The target is thiamine-monophosphate kinase (thiL): MLKEENTQEILHDLGEQEILNRLRKYMDYGQIDDDTALIKSYKKELIINTDMLVEDVHFSEITTNPNHIGWKAVATNLSDLACSGLEEVIGITVGLSAPSSTPWSWVDGVYTGIKAALNKFGGKLLGGDCSNGKQKTLCITALGTKGPLNLHRSNARPGDYLITSGPHGLSRLGLSLLLSDPITKSINVPNLLKEHAIKAHQEPQPPIKALQTLLKCKPYAMPWNAAATDSSDGLLEAIESLCRSSNCTAVVDHKNLPKHADWPSGKQWNDWCLEGGEDFELVVSLPPNWAKAWLKAMPCTKAIGRMKEGPAKAMWSNGETIQKAMDTKFEHF

Starting nanobody, numbered sequentially along the chain: QLQLVESGGGLVQAGGSLRLSCTASGFEYDMGWFRQGPGKEREFVASISVAGGPTYYADSVKGRFTISRDNAKNTLYLQMNSLKSEDTAVYYCAAVDESSTTEPKEYNYWGKGTRVTVSS

Predicted structure:
Amino acid sequence: MLKEENTQEILHDLGEQEILNRLRKYMDYGQIDDDTALIKSYKKELIINTDMLVEDVHFSEITTNPNHIGWKAVATNLSDLACSGLEEVIGITVGLSAPSSTPWSWVDGVYTGIKAALNKFGGKLLGGDCSNGKQKTLCITALGTKGPLNLHRSNARPGDYLITSGPHGLSRLGLSLLLSDPITKSINVPNLLKEHAIKAHQEPQPPIKALQTLLKCKPYAMPWNAAATDSSDGLLEAIESLCRSSNCTAVVDHKNLPKHADWPSGKQWNDWCLEGGEDFELVVSLPPNWAKAWLKAMPCTKAIGRMKEGPAKAMWSNGETIQKAMDTKFEHF
Amino acid sequence: QLQLVESGGGLVQAGGSLRLSCTASGFEYDMGWFRQGPGKEREFVASISVAGGPTYYADSVKGRFTISRDNAKNTLYLQMNSLKSEDTAVYYCAAVDESSTTEPKEYNYWGKGTRVTVSS
Repeated sequence: MLKEENTQEILHDLGEQEILNRLRKYMDYGQIDDDTALIKSYKKELIINTDMLVEDVHFSEITTNPNHIGWKAVATNLSDLACSGLEEVIGITVGLSAPSSTPWSWVDGVYTGIKAALNKFGGKLLGGDCSNGKQKTLCITALGTKGPLNLHRSNARPGDYLITSGPHGLSRLGLSLLLSDPITKSINVPNLLKEHAIKAHQEPQPPIKALQTLLKCKPYAMPWNAAATDSSDGLLEAIESLCRSSNCTAVVDHKNLPKHADWPSGKQWNDWCLEGGEDFELVVSLPPNWAKAWLKAMPCTKAIGRMKEGPAKAMWSNGETIQKAMDTKFEHF
Repeated sequence: QLQLVESGGGLVQAGGSLRLSCTASGFEYDMGWFRQGPGKEREFVASISVAGGPTYYADSVKGRFTISRDNAKNTLYLQMNSLKSEDTAVYYCAAVDESSTTEPKEYNYWGKGTRVTVSS
């Protein structure tokens, strides 16, 4: 049967020129023929971010398909830009490394996911490069304009409310469900929670709407300054990062952890909420009047604690330092 | 604001095929098909990710129904093959701002529906 010979085109058989020709449909006319992309003058500050997604570190074929991988790569970059006060996405570049045996359908799926995320959140695919490598890797650089908010980890002040833009732990639960982890089978996880968790892992949403609402809620007389970071490396790490950069103590109320409505009880589930990672929410420290306005305007937000004078650490309301309970998820080196 | 318009419903004999279409005024959403049979609650049929590739099906339709989307035409399709009398229902196109689920209450936008009748 000759069909098998034609059903799985691999990168080796296509070659670089044909790969580039097929990628034209994801870019503006003529862009693929240029070595660089022309960026219009914006008369605004620009912000730029680079993130890598590496096979078996940030994704696998067990937990994601190529479209999810492409979507996630854009979303993680845009989450970082949102935490710096993104106004408008200009675009991205994509570095792709994959084995020569990789099917074209995998590459096509990745770029389909990239384009879908750009269509939803803004910006264009500005260019990129493809290379042979042993391990599938995406390197995305994202460019945007900075809006009026001066979001910086160092801007937290004693008296601020500590607020999250959404629930935490969902991506970590989604990962466990996709891997059929025994702990998720030993507890009856409600179906809706399972669906939310899997989608949070496979199709994360960068916190752009939360950022836009935060801007709109700023009280007129307040400075444009707020403390923010994202929670991609985990909620506890985000809180500790705010503390270190601002030289403040975060006092977290255990009962106000930002849990999904159907989140199970227990230490494991609290640990995942605090340390699970890849949730891509804003973690923000705001003066009380701004905090109250944002909480009212955006129901998915939650006040989880207060910033106080003290050493740069996160503490429970009873005065105990919040201890890292999970093994470090990973360190690259 | 998002407008969804279904078409393609009708009367078909058991074992036959029918293709439903849903045109949308915007297409940056996870989208799906739901159906409501006589005297029954609205139930999940199929969904397709905004990312373009991933599809999901209710067990009752797996292997018989195919969901697809044409982003150039802002059109969602449901190809229904090997139709059975229990497939008789009003079929609804739906979209969600964030992520699709099998729960109808989670969807933000709905069409008016198109009726499918499978005769024995």

All structures and binding outcomes here are computational predictions, and none has been measured.

## Mutant 1: P54->A

P54, in the binder's CDR2 loop, rests against H68 in a target helix. With alanine, computed binding goes down, and the starting design remains the reference. The mutant cannot be placed reliably on the target; a methyl group may replace neither the packing nor the rigidity of the proline ring.

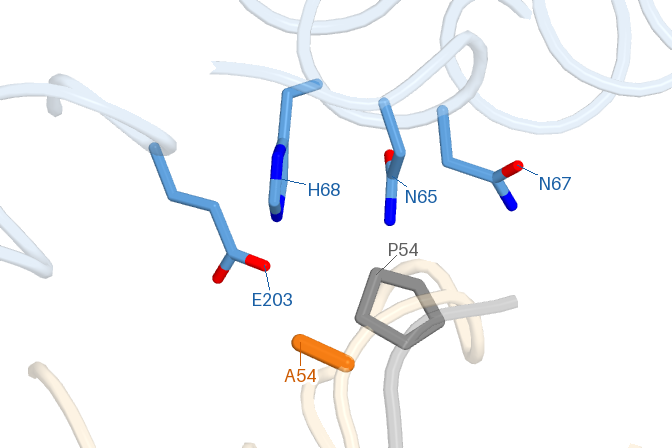
P54->A, with the old side chain in gray, the new one in orange, and target N65, N67, H68 and E203 in blue. The close-ups each come from a single predicted structure, whose polar contacts are dashed; the text goes by what most predictions agree on, which may be fewer bonds.

## Mutant 2: D97->Y

D97, in CDR3, makes a backbone hydrogen bond to the target's helical K120. Tyrosine leaves predicted affinity about the same and is not kept. Y97 retains the bond and packs against the lysine. Binder Y56 gains a hydrogen bond to target E203 while binder A51 loses its bond to target N67, so the changes may offset each other.

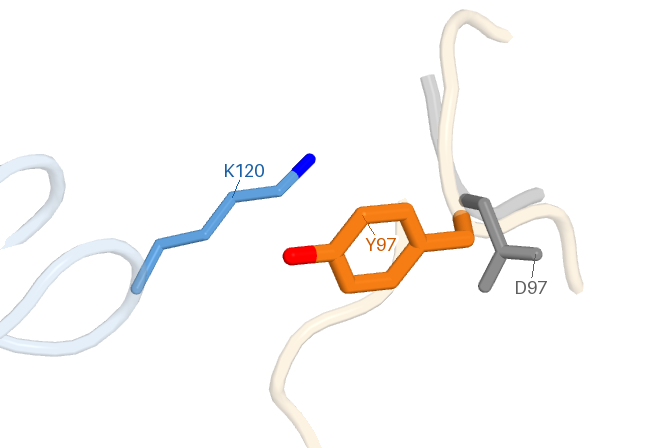
D97->Y beside target K120.

## Mutant 3: P54->S

Serine replaces the proline lying against target H68. The substitution is expected to enhance affinity greatly, and this mutant becomes the reference. S54 hydrogen-bonds to target H68 and Q202, and neighbouring binder G53 gains a backbone bond to target N65, although some CDR3 contacts lapse. Since alanine was unfavorable here, the gain probably comes from the hydroxyl finding polar partners, beyond any effect of removing proline.

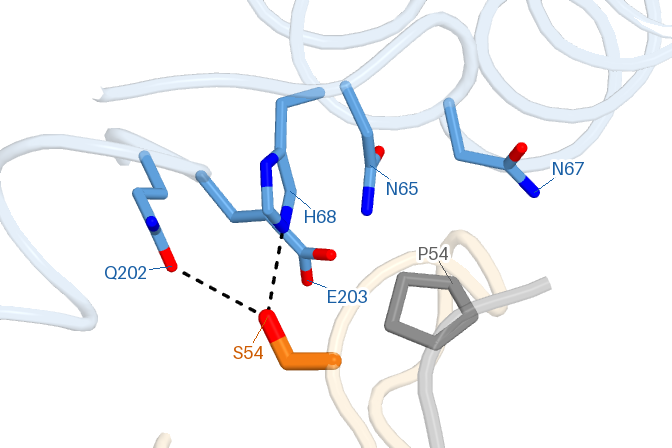
P54->S with target N65, N67, H68, Q202 and E203.

## Mutant 4: E106->Q

E106, in CDR3, leans on L192 in a target helix. Computed binding is essentially unchanged with the neutral amide, and glutamate stays. Q106 has no persistent target contact, and a hydrogen bond to target E195 passes from binder T102 to T101. The charge at 106 seems to contribute little in this background.

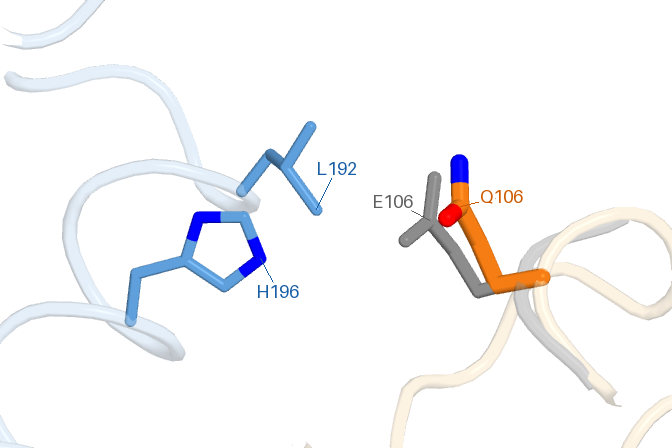
E106->Q near target L192 and H196.

## Mutant 5: S99->Y

S99, in CDR3, only grazes E195, H196 and K199 along a target helix. Tyrosine has little effect on predicted affinity, so the reference stands. Y99 lies against target K199, A200 and Q205 and hydrogen-bonds to the backbone of E203 and Q205. Losses in CDR2, including the bond from S54 to target Q202, may cancel these gains.

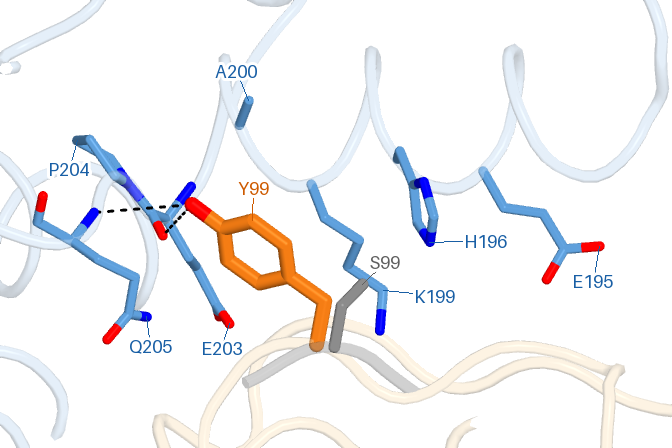
S99->Y with target E195, H196, K199, A200, E203 and Q205.

## Mutant 6: A51->N

A51, in CDR2, makes a backbone hydrogen bond to target N67 and nestles against N67, W71 and E203. Asparagine leaves computed binding about level and is not adopted. N51 keeps the N67 and W71 contacts but no longer packs against E203. Binder S49 and S54 lose hydrogen bonds while S100 and E106 regain theirs, apparently an even trade.

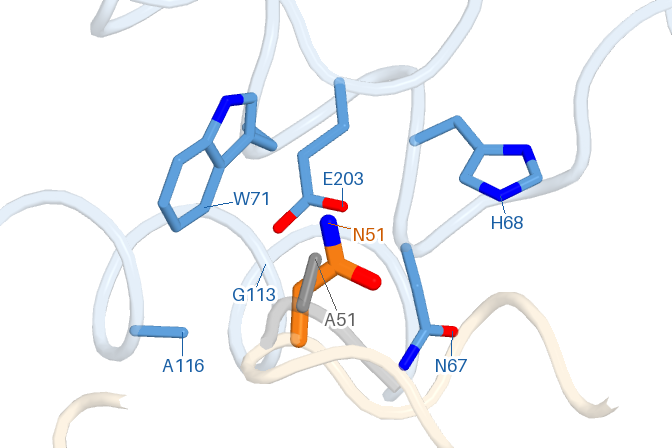
A51->N among target N67, H68, W71, G113, A116 and E203.

## Mutant 7: G52->I

G52, in CDR2, makes only glancing contact with target N67 and E203. Isoleucine is expected to reduce affinity sharply, and glycine is retained. No dependable bound arrangement emerges. A branched side chain may crowd the loop or disfavor a backbone shape that glycine permits.

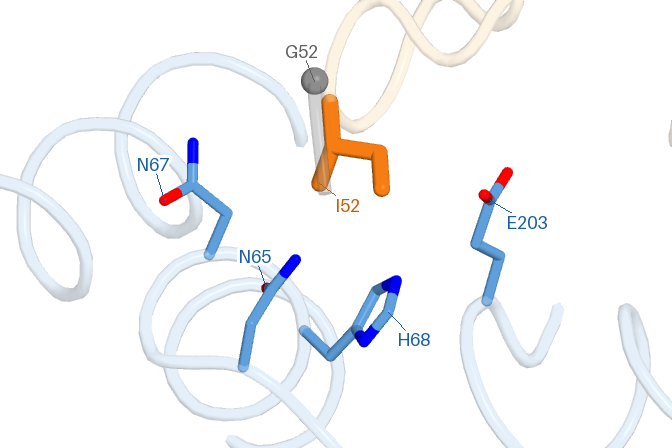
G52->I near target N65, N67, H68 and E203.

## Mutant 8: D30->V

D30, in CDR1, forms a salt bridge with target K199 but also sits near the like-charged target E203. Computed binding goes down steeply with valine, leaving the reference in place. The mutant's position on the target is uncertain, but the result suggests that the salt bridge is worth more than relief from the repulsion.

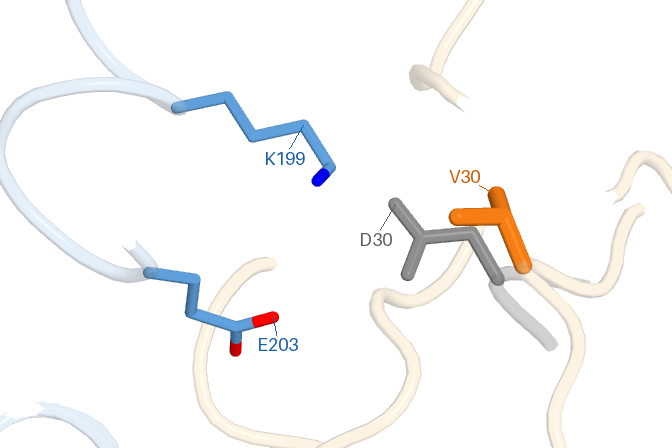
D30->V beside target K199 and E203.

## Mutant 9: A51->S

Serine adds a hydroxyl to the alanine that touches target N67, W71 and E203. Computed binding goes up slightly, making this mutant, which also carries S54, the reference. S51 preserves the alanine's contacts and adds a hydrogen bond to E203, while binder T102 loses one to target E195. Serine seems small enough to add a polar contact without disturbing nearby bonds as asparagine does.

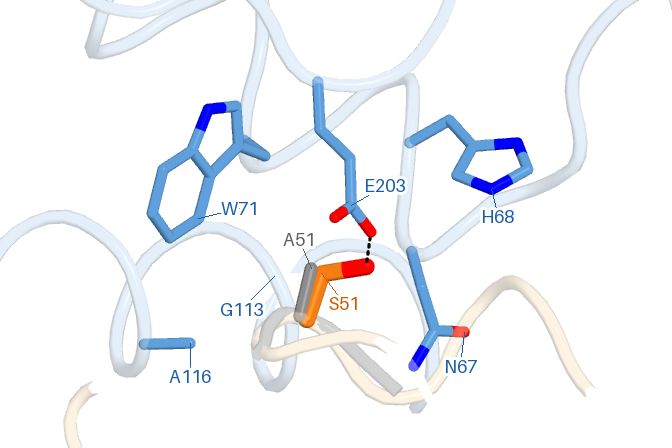
A51->S among target N67, H68, W71, G113, A116 and E203.

## Mutant 10: T101->N

T101, in CDR3, sits against target E195. No appreciable change in affinity is predicted for asparagine, and threonine stays. N101 touches target L192 as well as E195. Binder E98 gains a salt bridge to target K209 and binder T102 bonds to E195, while binder S99 loses its packing against target K199. The contacts do not explain why these additions bring no benefit.

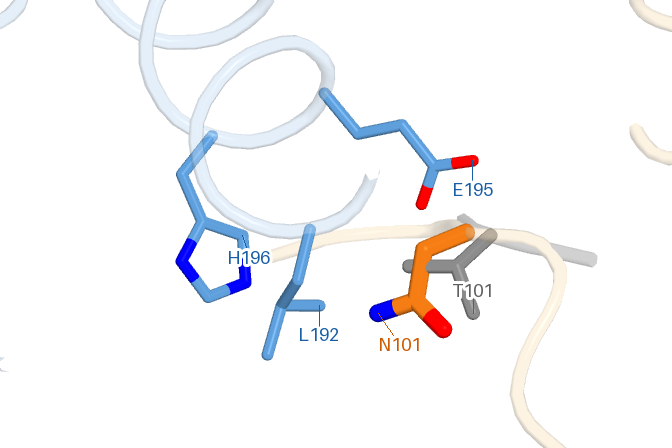
T101->N with target L192, E195 and H196.

## Mutant 11: D97->F

In the current reference, D97 meets target K120 through both a backbone hydrogen bond and a salt bridge. Phenylalanine is expected to reduce affinity and is set aside. F97 keeps only the backbone bond, and binder S51 stops packing against target E203. The likely cost is a charge pair surrendered with no ring packing in return.

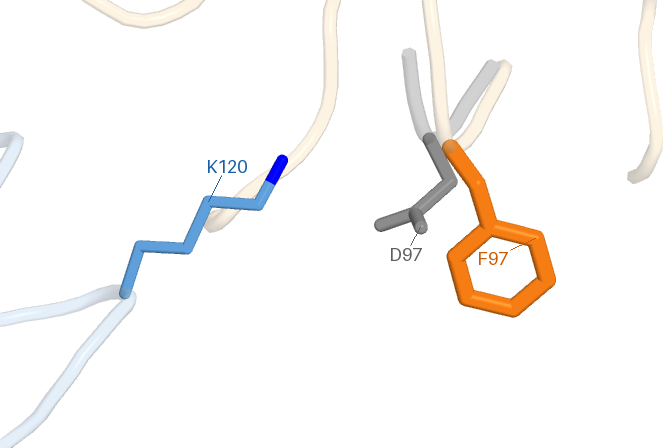
D97->F beside target K120.

## Mutant 12: D97->W

Tryptophan replaces the same aspartate paired with target K120. Computed binding goes up a little, and the substitution joins S51 and S54 in the reference. W97 loses the salt bridge but keeps the backbone bond and lies against the lysine. Binder T102 and E106 recover hydrogen bonds to target E195 and H196, respectively, though S51 again loses its packing against target E203. Ring contact with the lysine may compensate for the missing charge: tyrosine, neutral in the starting background, also makes it, whereas phenylalanine does not.

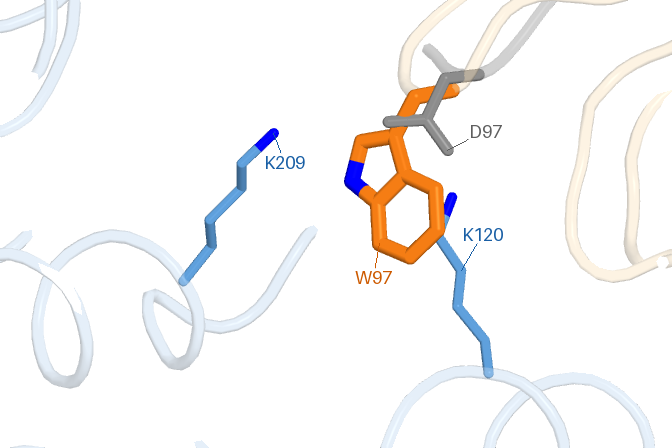
D97->W with target K120 and K209.

## Mutant 13: G52->N

Binder G52 now just brushes target N67. With asparagine, computed binding falls far below that of the reference, which is kept. The complex cannot be modelled with confidence. That polar and hydrophobic replacements both fare badly suggests a need for glycine's small size or backbone freedom.

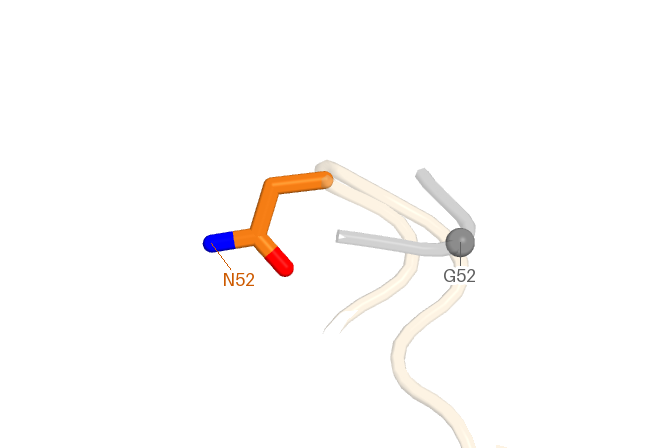
G52->N, with the old binder overlaid on the new pose and no target residue near enough to draw.

## Mutant 14: S99->E

Binder S99 rests against target K199 in this reference. Glutamate is expected to reduce affinity greatly and is not carried forward. E99 forms no salt bridge with the lysine; it packs against and hydrogen-bonds to target H196, which loses its bond to binder E106. Because the larger tyrosine was tolerated, charge is a likelier cause than bulk, perhaps through repulsion from target E195 or the already acidic CDR3.

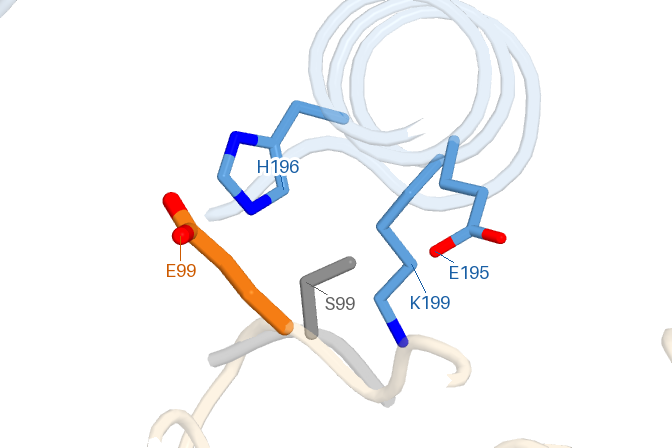
S99->E with target E195, H196 and K199.

## The final design and what the target favors

The highest-ranked design carries A51->S + P54->S + D97->W: QLQLVESGGGLVQAGGSLRLSCTASGFEYDMGWFRQGPGKEREFVASISVSGGSTYYADSVKGRFTISRDNAKNTLYLQMNSLKSEDTAVYYCAAVWESSTTEPKEYNYWGKGTRVTVSS

Its interface is modelled with confidence, and its predicted binding is far stronger than that of the start, with P54->S providing the largest step.

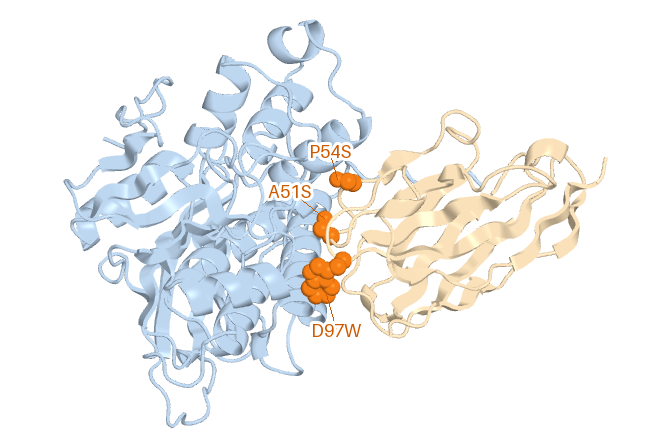
The whole final complex, with the target in pale blue, the binder in pale orange and the side chains of S51, S54 and W97 as orange spheres.

The predictions favor a compact CDR2 with small hydroxyl side chains: serine at 54 for target H68 and Q202 and, more modestly, at 51 for target E203. Alongside them, binder S49 bonds to E203 and V50 covers target W71, though neither was varied. Binder position 52 is best left as glycine, and position 30 as an aspartate facing target K199.

In CDR3, the models slightly prefer tryptophan at 97, against target K120, which binder E28 also contacts. They favor an uncharged residue at 99, while binder T101, T102 and E106 line the target helix bearing L192, E195 and H196, with amides tolerated at 101 and 106.

The predictions argue against alanine at 54, bulky side chains at 52, valine at 30, phenylalanine at 97 and glutamate at 99. Extra contacts alone, as with Y99 or N101, do not ensure higher computed affinity.